Variants of a minibinder against an HTH hxlR-type protein

The starting design was a 68-residue minibinder that laid two helices against a mostly helical surface of an HTH hxlR-type domain-containing protein from Arcobacteraceae. Every structure and binding outcome here was computed rather than measured.

Target sequence: MIHFEKRKIMVSLNGKVYECPSKIPLDLVDDKWKFLILWNLAFKALRISELSEKISDISQRTLSRKLKALEEVSLVKRVVFAEVPPRVEYSLTIHGERLLEVFEMMSKWGEQYAKEMDAII

Starting design: ESQIETLGRLNARFFKLARKAKGKELSPEAIDIFEEIQRNFEKYSETGDSKYADRVEELEDKLEKLLN

In silico complex, binder last:
Amino acid sequence: MIHFEKRKIMVSLNGKVYECPSKIPLDLVDDKWKFLILWNLAFKALRISELSEKISDISQRTLSRKLKALEEVSLVKRVVFAEVPPRVEYSLTIHGERLLEVFEMMSKWGEQYAKEMDAII
Amino acid sequence: ESQIETLGRLNARFFKLARKAKGKELSPEAIDIFEEIQRNFEKYSETGDSKYADRVEELEDKLEKLLN
Repeated sequence: MIHFEKRKIMVSLNGKVYECPSKIPLDLVDDKWKFLILWNLAFKALRISELSEKISDISQRTLSRKLKALEEVSLVKRVVFAEVPPRVEYSLTIHGERLLEVFEMMSKWGEQYAKEMDAII
Repeated sequence: ESQIETLGRLNARFFKLARKAKGKELSPEAIDIFEEIQRNFEKYSETGDSKYADRVEELEDKLEKLLN
């Protein structure tokens, strides 16, 4: 229950304090590499080599760092399959999957905004 | 329709189709179509050539029928 009159809504996640829940997705997906990783994982799990091929201009160091960051906030999960050598894939968690709905709505909003701004400009 | 409007509309549909596909066992055909959509999105972003956006729309139509 929210008690606006007596205290602010405060959420502590991943070592940060948020006054507004809408800032959470903005903070979690704060650069194009994170967005592109989630976009490429939207319909299937992928190995890091496959992500590297699909995301132009990303260094392997940067890709590894971004995947770790997304894993640490539970948007992406790393799955190890018992093979020789082990196969490692990345996929969306349920939280990452729910972000696809947010991205759909952002795309729709962007479309309408661009249409309105083009009509003025 | 501007290029930005087209990109927004098609990308919104991409995410919608991806959500519809979650929890389903995707056929190789569906996976191939998703991948071709992504390739054409990238080419459209790089070149601005409408033929790539037309291809994405065609593929999204095909994918939607396949997922229904």

Binder residues Asn11, Phe14 and Phe15 on the first helix, with Gln38 and Phe41 on the second, surrounded target Trp39, while Phe34 and Glu35 rested on target Phe43. The first helix also followed a charged stretch of the target from Glu97 to Lys115. Each mutant was made from and compared with the template, the best design up to that point.

The predicted binding call for F34M was a loss. Phe34 had rested against target Phe43, and the mutant could not be placed with confidence. A flexible methionine may have been a poor substitute in a contact between two aromatic rings.

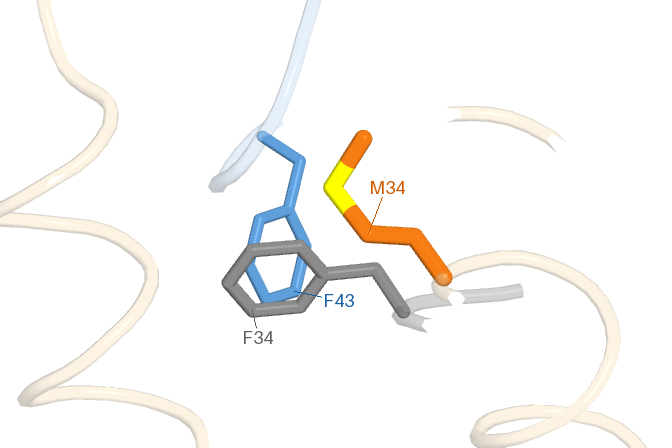
F34M beside target Phe43, with the old side chain gray, the new one orange and the target blue. Each close-up shows one of several predicted models, with close polar atoms joined by dashes; a bond that most other predictions lack is treated as absent in the text.

Mutant E1L+F41S, modelled against the target, showed a loss in affinity. Glu1, at the binder's tip, had sat near the like charge of target Glu111, and Phe41 had leaned on target Trp39. No reliable pose emerged. Losing the ring seemed the likelier cause, though the edits were not separated.

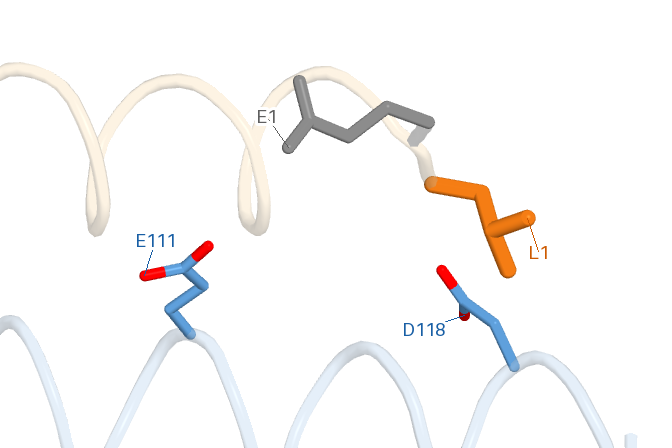
E1L laid onto the template's pose, near target Glu111 and Asp118.

The binder was changed by E5A, and a large enhancement in predicted binding followed. Glu5, on the first helix, had pressed against target Ala114 and Lys115, whereas alanine only grazed these and Glu111. Removing bulk and negative charge beside that glutamate may have let the helix settle. Elsewhere, binder Glu1 reached target Lys115, Phe14 reached Phe43 and Arg19 formed a salt bridge with Glu101, while Ile4 eased off Ala114. This mutant became the template.

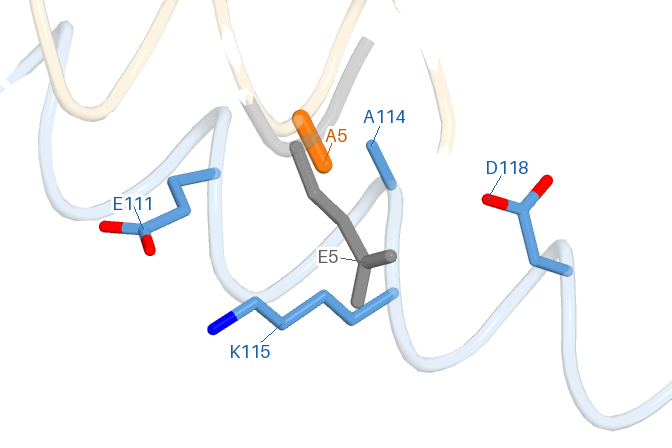
E5A among target Glu111, Ala114, Lys115 and Asp118.

When the binder took on K22R+E42I, the result was an improvement in predicted binding. In the template, loop residue Lys22 had touched target Glu97 and hydrogen-bonded to the backbone of target Ala42. Arginine instead made both a salt bridge and a backbone hydrogen bond with Glu97. On the second helix, Ile42 kept the contact Glu42 had made with target Trp39, offering the ring a nonpolar neighbour. Either edit could have helped, and both were carried forward.

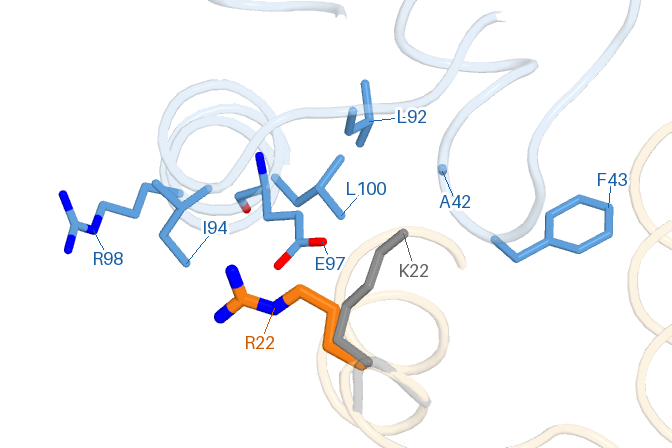
K22R with nearby target residues, including Ala42, Phe43 and Glu97.

The computed binding call for A5R was a loss. Arginine restored close contact with target Ala114 and Lys115, and binder Arg22 gained a salt bridge to target Glu101. Long side chains of either charge had now trailed alanine, suggesting that small size mattered here.

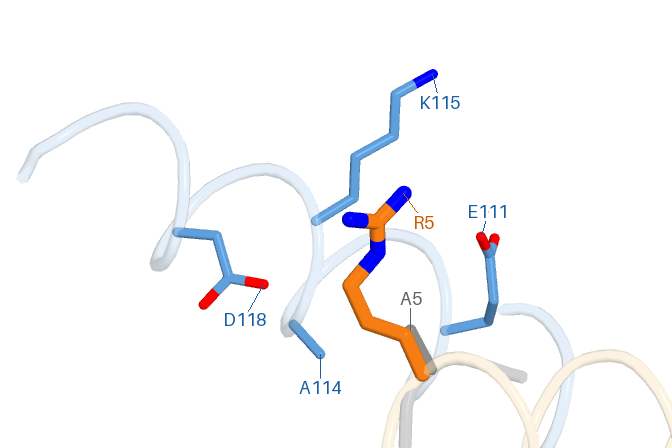
A5R among target Glu111, Ala114, Lys115 and Asp118.

Mutant G8D showed a large loss in predicted affinity. Gly8, on the first helix, had just brushed target Ser107 and Glu111. Aspartate pressed on both and on Gly110, while binder Arg19 left target Leu100. The acid probably crowded a close approach between helices, next to a like charge.

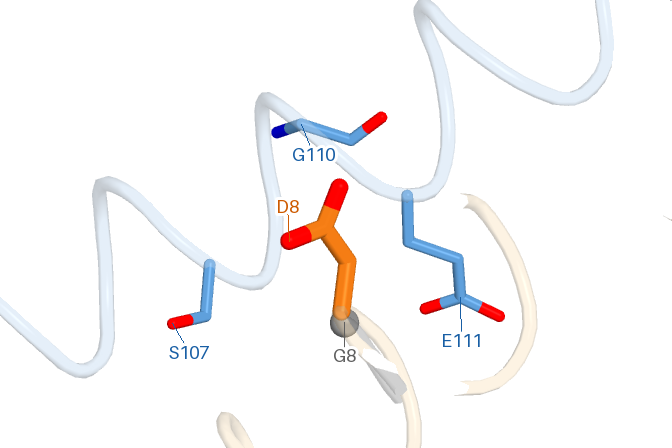
G8D facing target Ser107, Gly110 and Glu111.

The binder was changed by E35M, and predicted binding was severely impaired. Glu35 had lain against target Phe43 and formed a salt bridge with Lys44, but methionine merely skimmed target Lys54. New contacts from binder Ile4 to target Ala114 and from Gln38 to Lys54 apparently could not make up the difference.

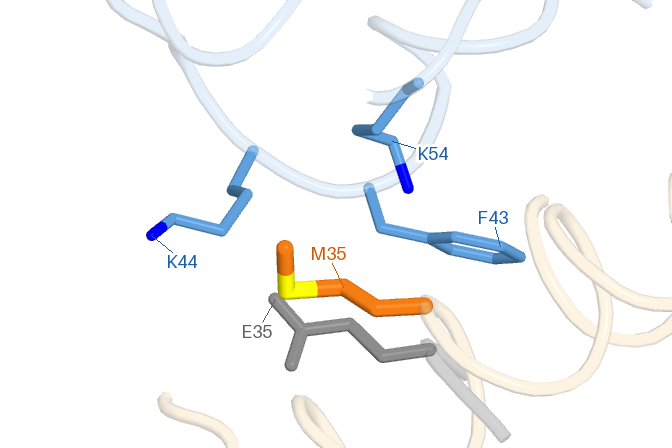
E35M near target Phe43, Lys44 and Lys54.

With N11I, the result was a large loss of predicted binding. Asn11 had hydrogen-bonded to target Trp39, which isoleucine could not do, although it lay against Trp39 and Ser107. Binder Phe14 also lost target Ala42, Ile42 lost Trp39, and Arg22 lost its hydrogen bond to Glu97. The polar contact may have helped align the wider interface.

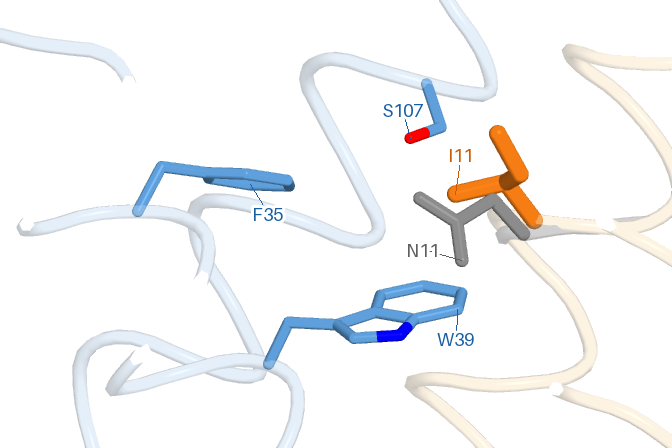
N11I beside target Phe35, Trp39 and Ser107.

The predicted binding call for F14M was a large loss. Phe14 had spanned target Trp39, Ala42 and Phe43, and the mutant gave no trustworthy pose. Methionine presumably lacked the broad, rigid face that suited this patch.

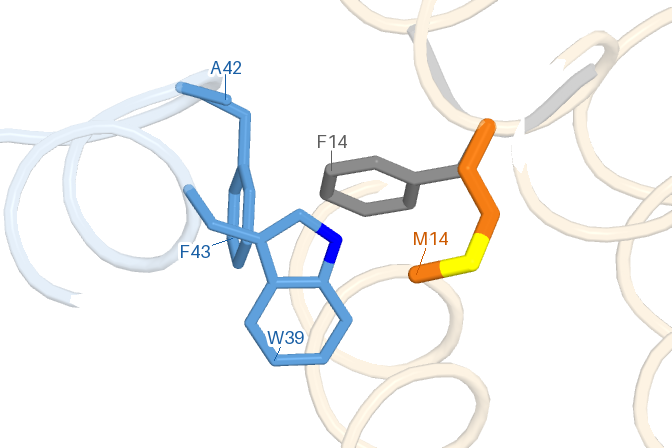
F14M laid onto the template's pose, beside target Trp39, Ala42 and Phe43.

Mutant I4A, modelled against the target, showed a gain in affinity. Both side chains, early in the first helix, made only glancing contact with target Ala114, and binder Arg22 lost its hydrogen bond to the backbone of target Glu97. The contacts did not explain the gain. The edit joined the template.

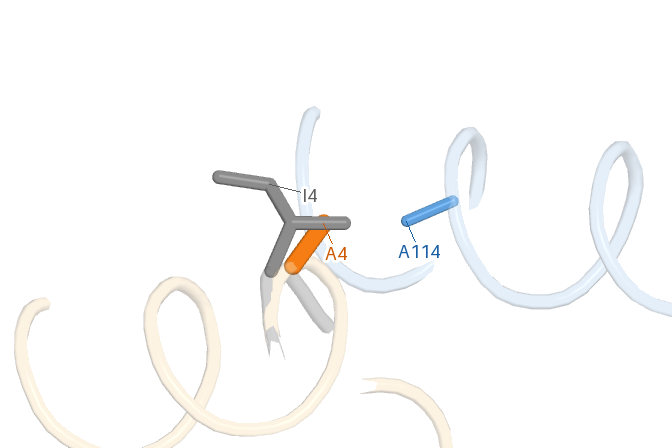
I4A beside target Ala114.

The binder was changed by E1Y+F15S, and a severe impairment of predicted binding followed, with no dependable pose. Tyrosine removed the like charge near target Glu111, but serine removed a ring that had nestled among target Phe35, Trp39, Leu100, Phe103 and Glu104. Emptying that largely hydrophobic pocket was the probable cause, though F15S was not tested alone.

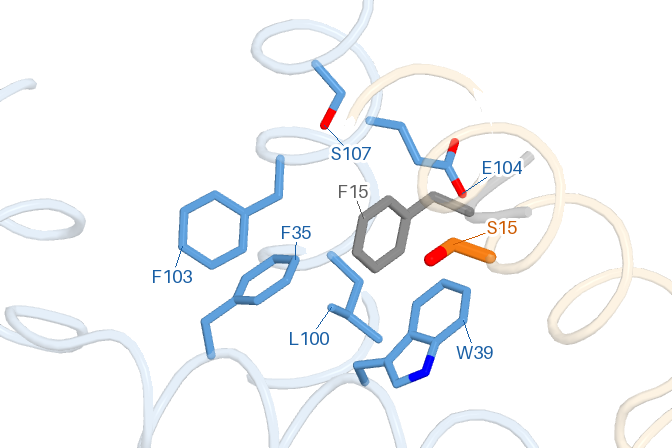
F15S among target Phe35, Trp39, Leu100, Phe103, Glu104 and Ser107.

When the binder took on F14W, the result was a large loss of computed binding. Tryptophan kept phenylalanine's partners and added a hydrogen bond to the backbone of target Trp39. However, binder Gln38 gave up its own bond to that backbone and turned to target Asn40 and Lys54, while Glu35 lost target Phe43 and a salt bridge it had by then formed with Lys54. The larger ring seemed to displace its neighbours.

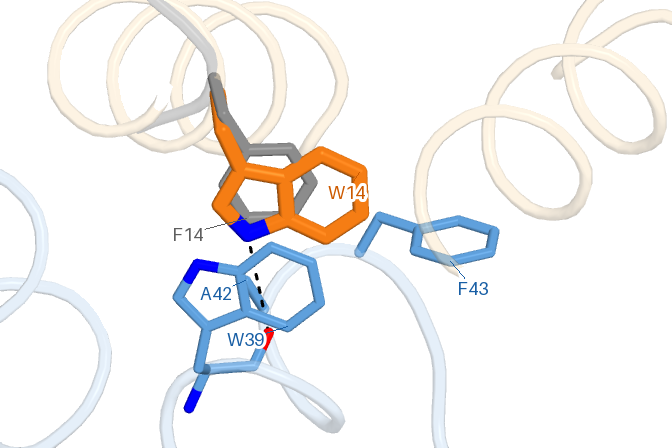
F14W against target Trp39, Ala42 and Phe43.

The predicted binding call for A5D+F34V was a large loss. Aspartate kept alanine's contact with target Lys115 but brought negative charge close to Glu111. Valine still touched target Phe43, which now met binder Leu17, Ala18 and Ala21 and parted from Glu35. Binder Glu35 also lost target Lys54, and Arg19 lost Leu100. Repulsion, repacking or both could have been responsible.

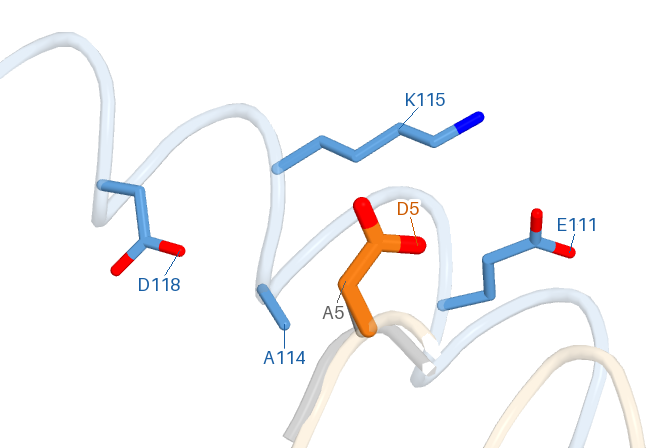
A5D among target Glu111, Ala114, Lys115 and Asp118.

Mutant E1M+K16S showed essentially no change in predicted affinity, and the template stayed. Methionine exchanged the like charge near target Glu111 for contact with Lys115, while serine largely gave up the contact that first-helix Lys16 had made with target Glu104. Either both effects were small or they cancelled.

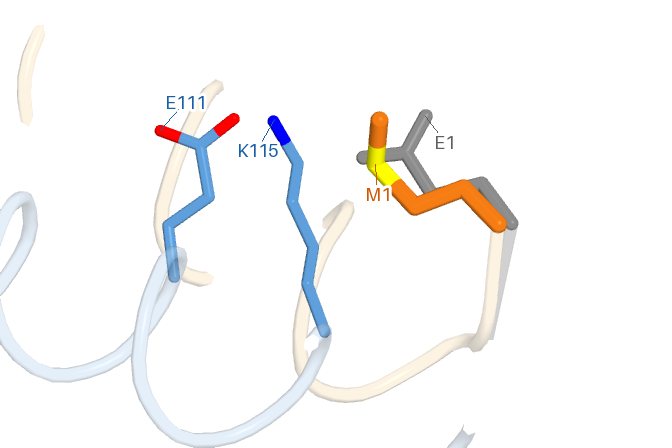
E1M near target Glu111 and Lys115.

The binder was changed by G8Y+F34Y, and predicted binding fell sharply. Tyr8 pressed on target Ser107, Gly110 and Glu111, where glycine had hardly touched, and binder Arg19 left target Leu100 as it had with G8D. Tyr34 kept target Phe43 and reached Lys44, while binder Glu35 lost both. Crowding at either site may have outweighed new contacts, including a hydrogen bond from the backbone of binder Ser2 to target Asp118.

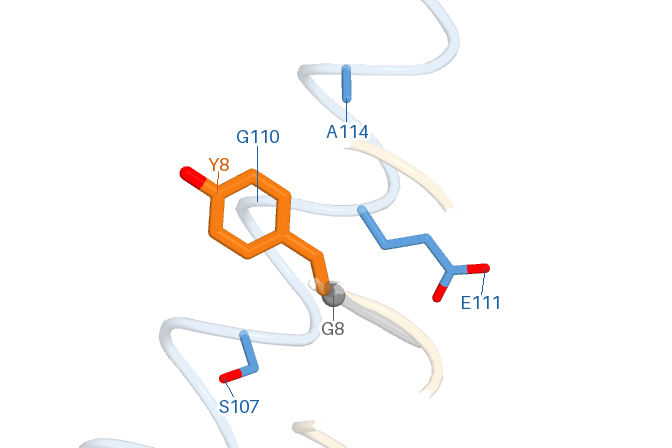
G8Y facing target Ser107, Gly110, Glu111 and Ala114.

With I42L, the result was no real change in predicted binding, and isoleucine was kept. Leucine lay against target Trp39 as isoleucine had, suggesting that either nonpolar shape served.

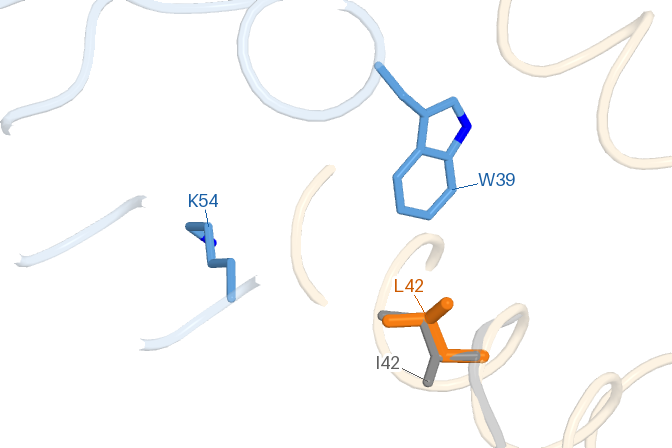
I42L near target Trp39 and Lys54.

The best design overall carried I4A+E5A+K22R+E42I. It had a confidently modelled interface and was predicted to bind far better than the start.

Final design: ESQAATLGRLNARFFKLARKARGKELSPEAIDIFEEIQRNFIKYSETGDSKYADRVEELEDKLEKLLN

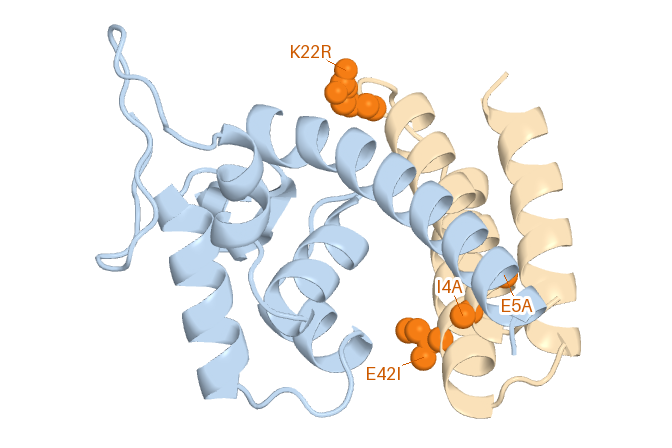
The final complex, with the target pale blue, the binder pale orange and the side chains that differ from the start as orange spheres.

The predictions favored a binder that covered target Trp39, Phe43 and the pocket by Leu100 and Phe103 with phenylalanines at positions 14, 15, 34 and 41. The evidence was firmest at 14, where both methionine and tryptophan did far worse, while 15 and 41 were changed only alongside other edits. Around this core, the models favored keeping polar partners: Asn11 and Gln38 hydrogen-bonded to target Trp39, and Glu35 paired with target Lys44 and Lys54. Arginine at 22, facing target Glu97, did well together with isoleucine or leucine at 42.

Where the first helix passed target Ser107 to Lys115, the predictions favored small residues, with alanine at binder positions 4 and 5 and glycine at 8. They disfavored bulk or charge at 5 and 8, resizing the core rings, and replacing Asn11 or Glu35 with the nonpolar side chains tried, even when new contacts appeared.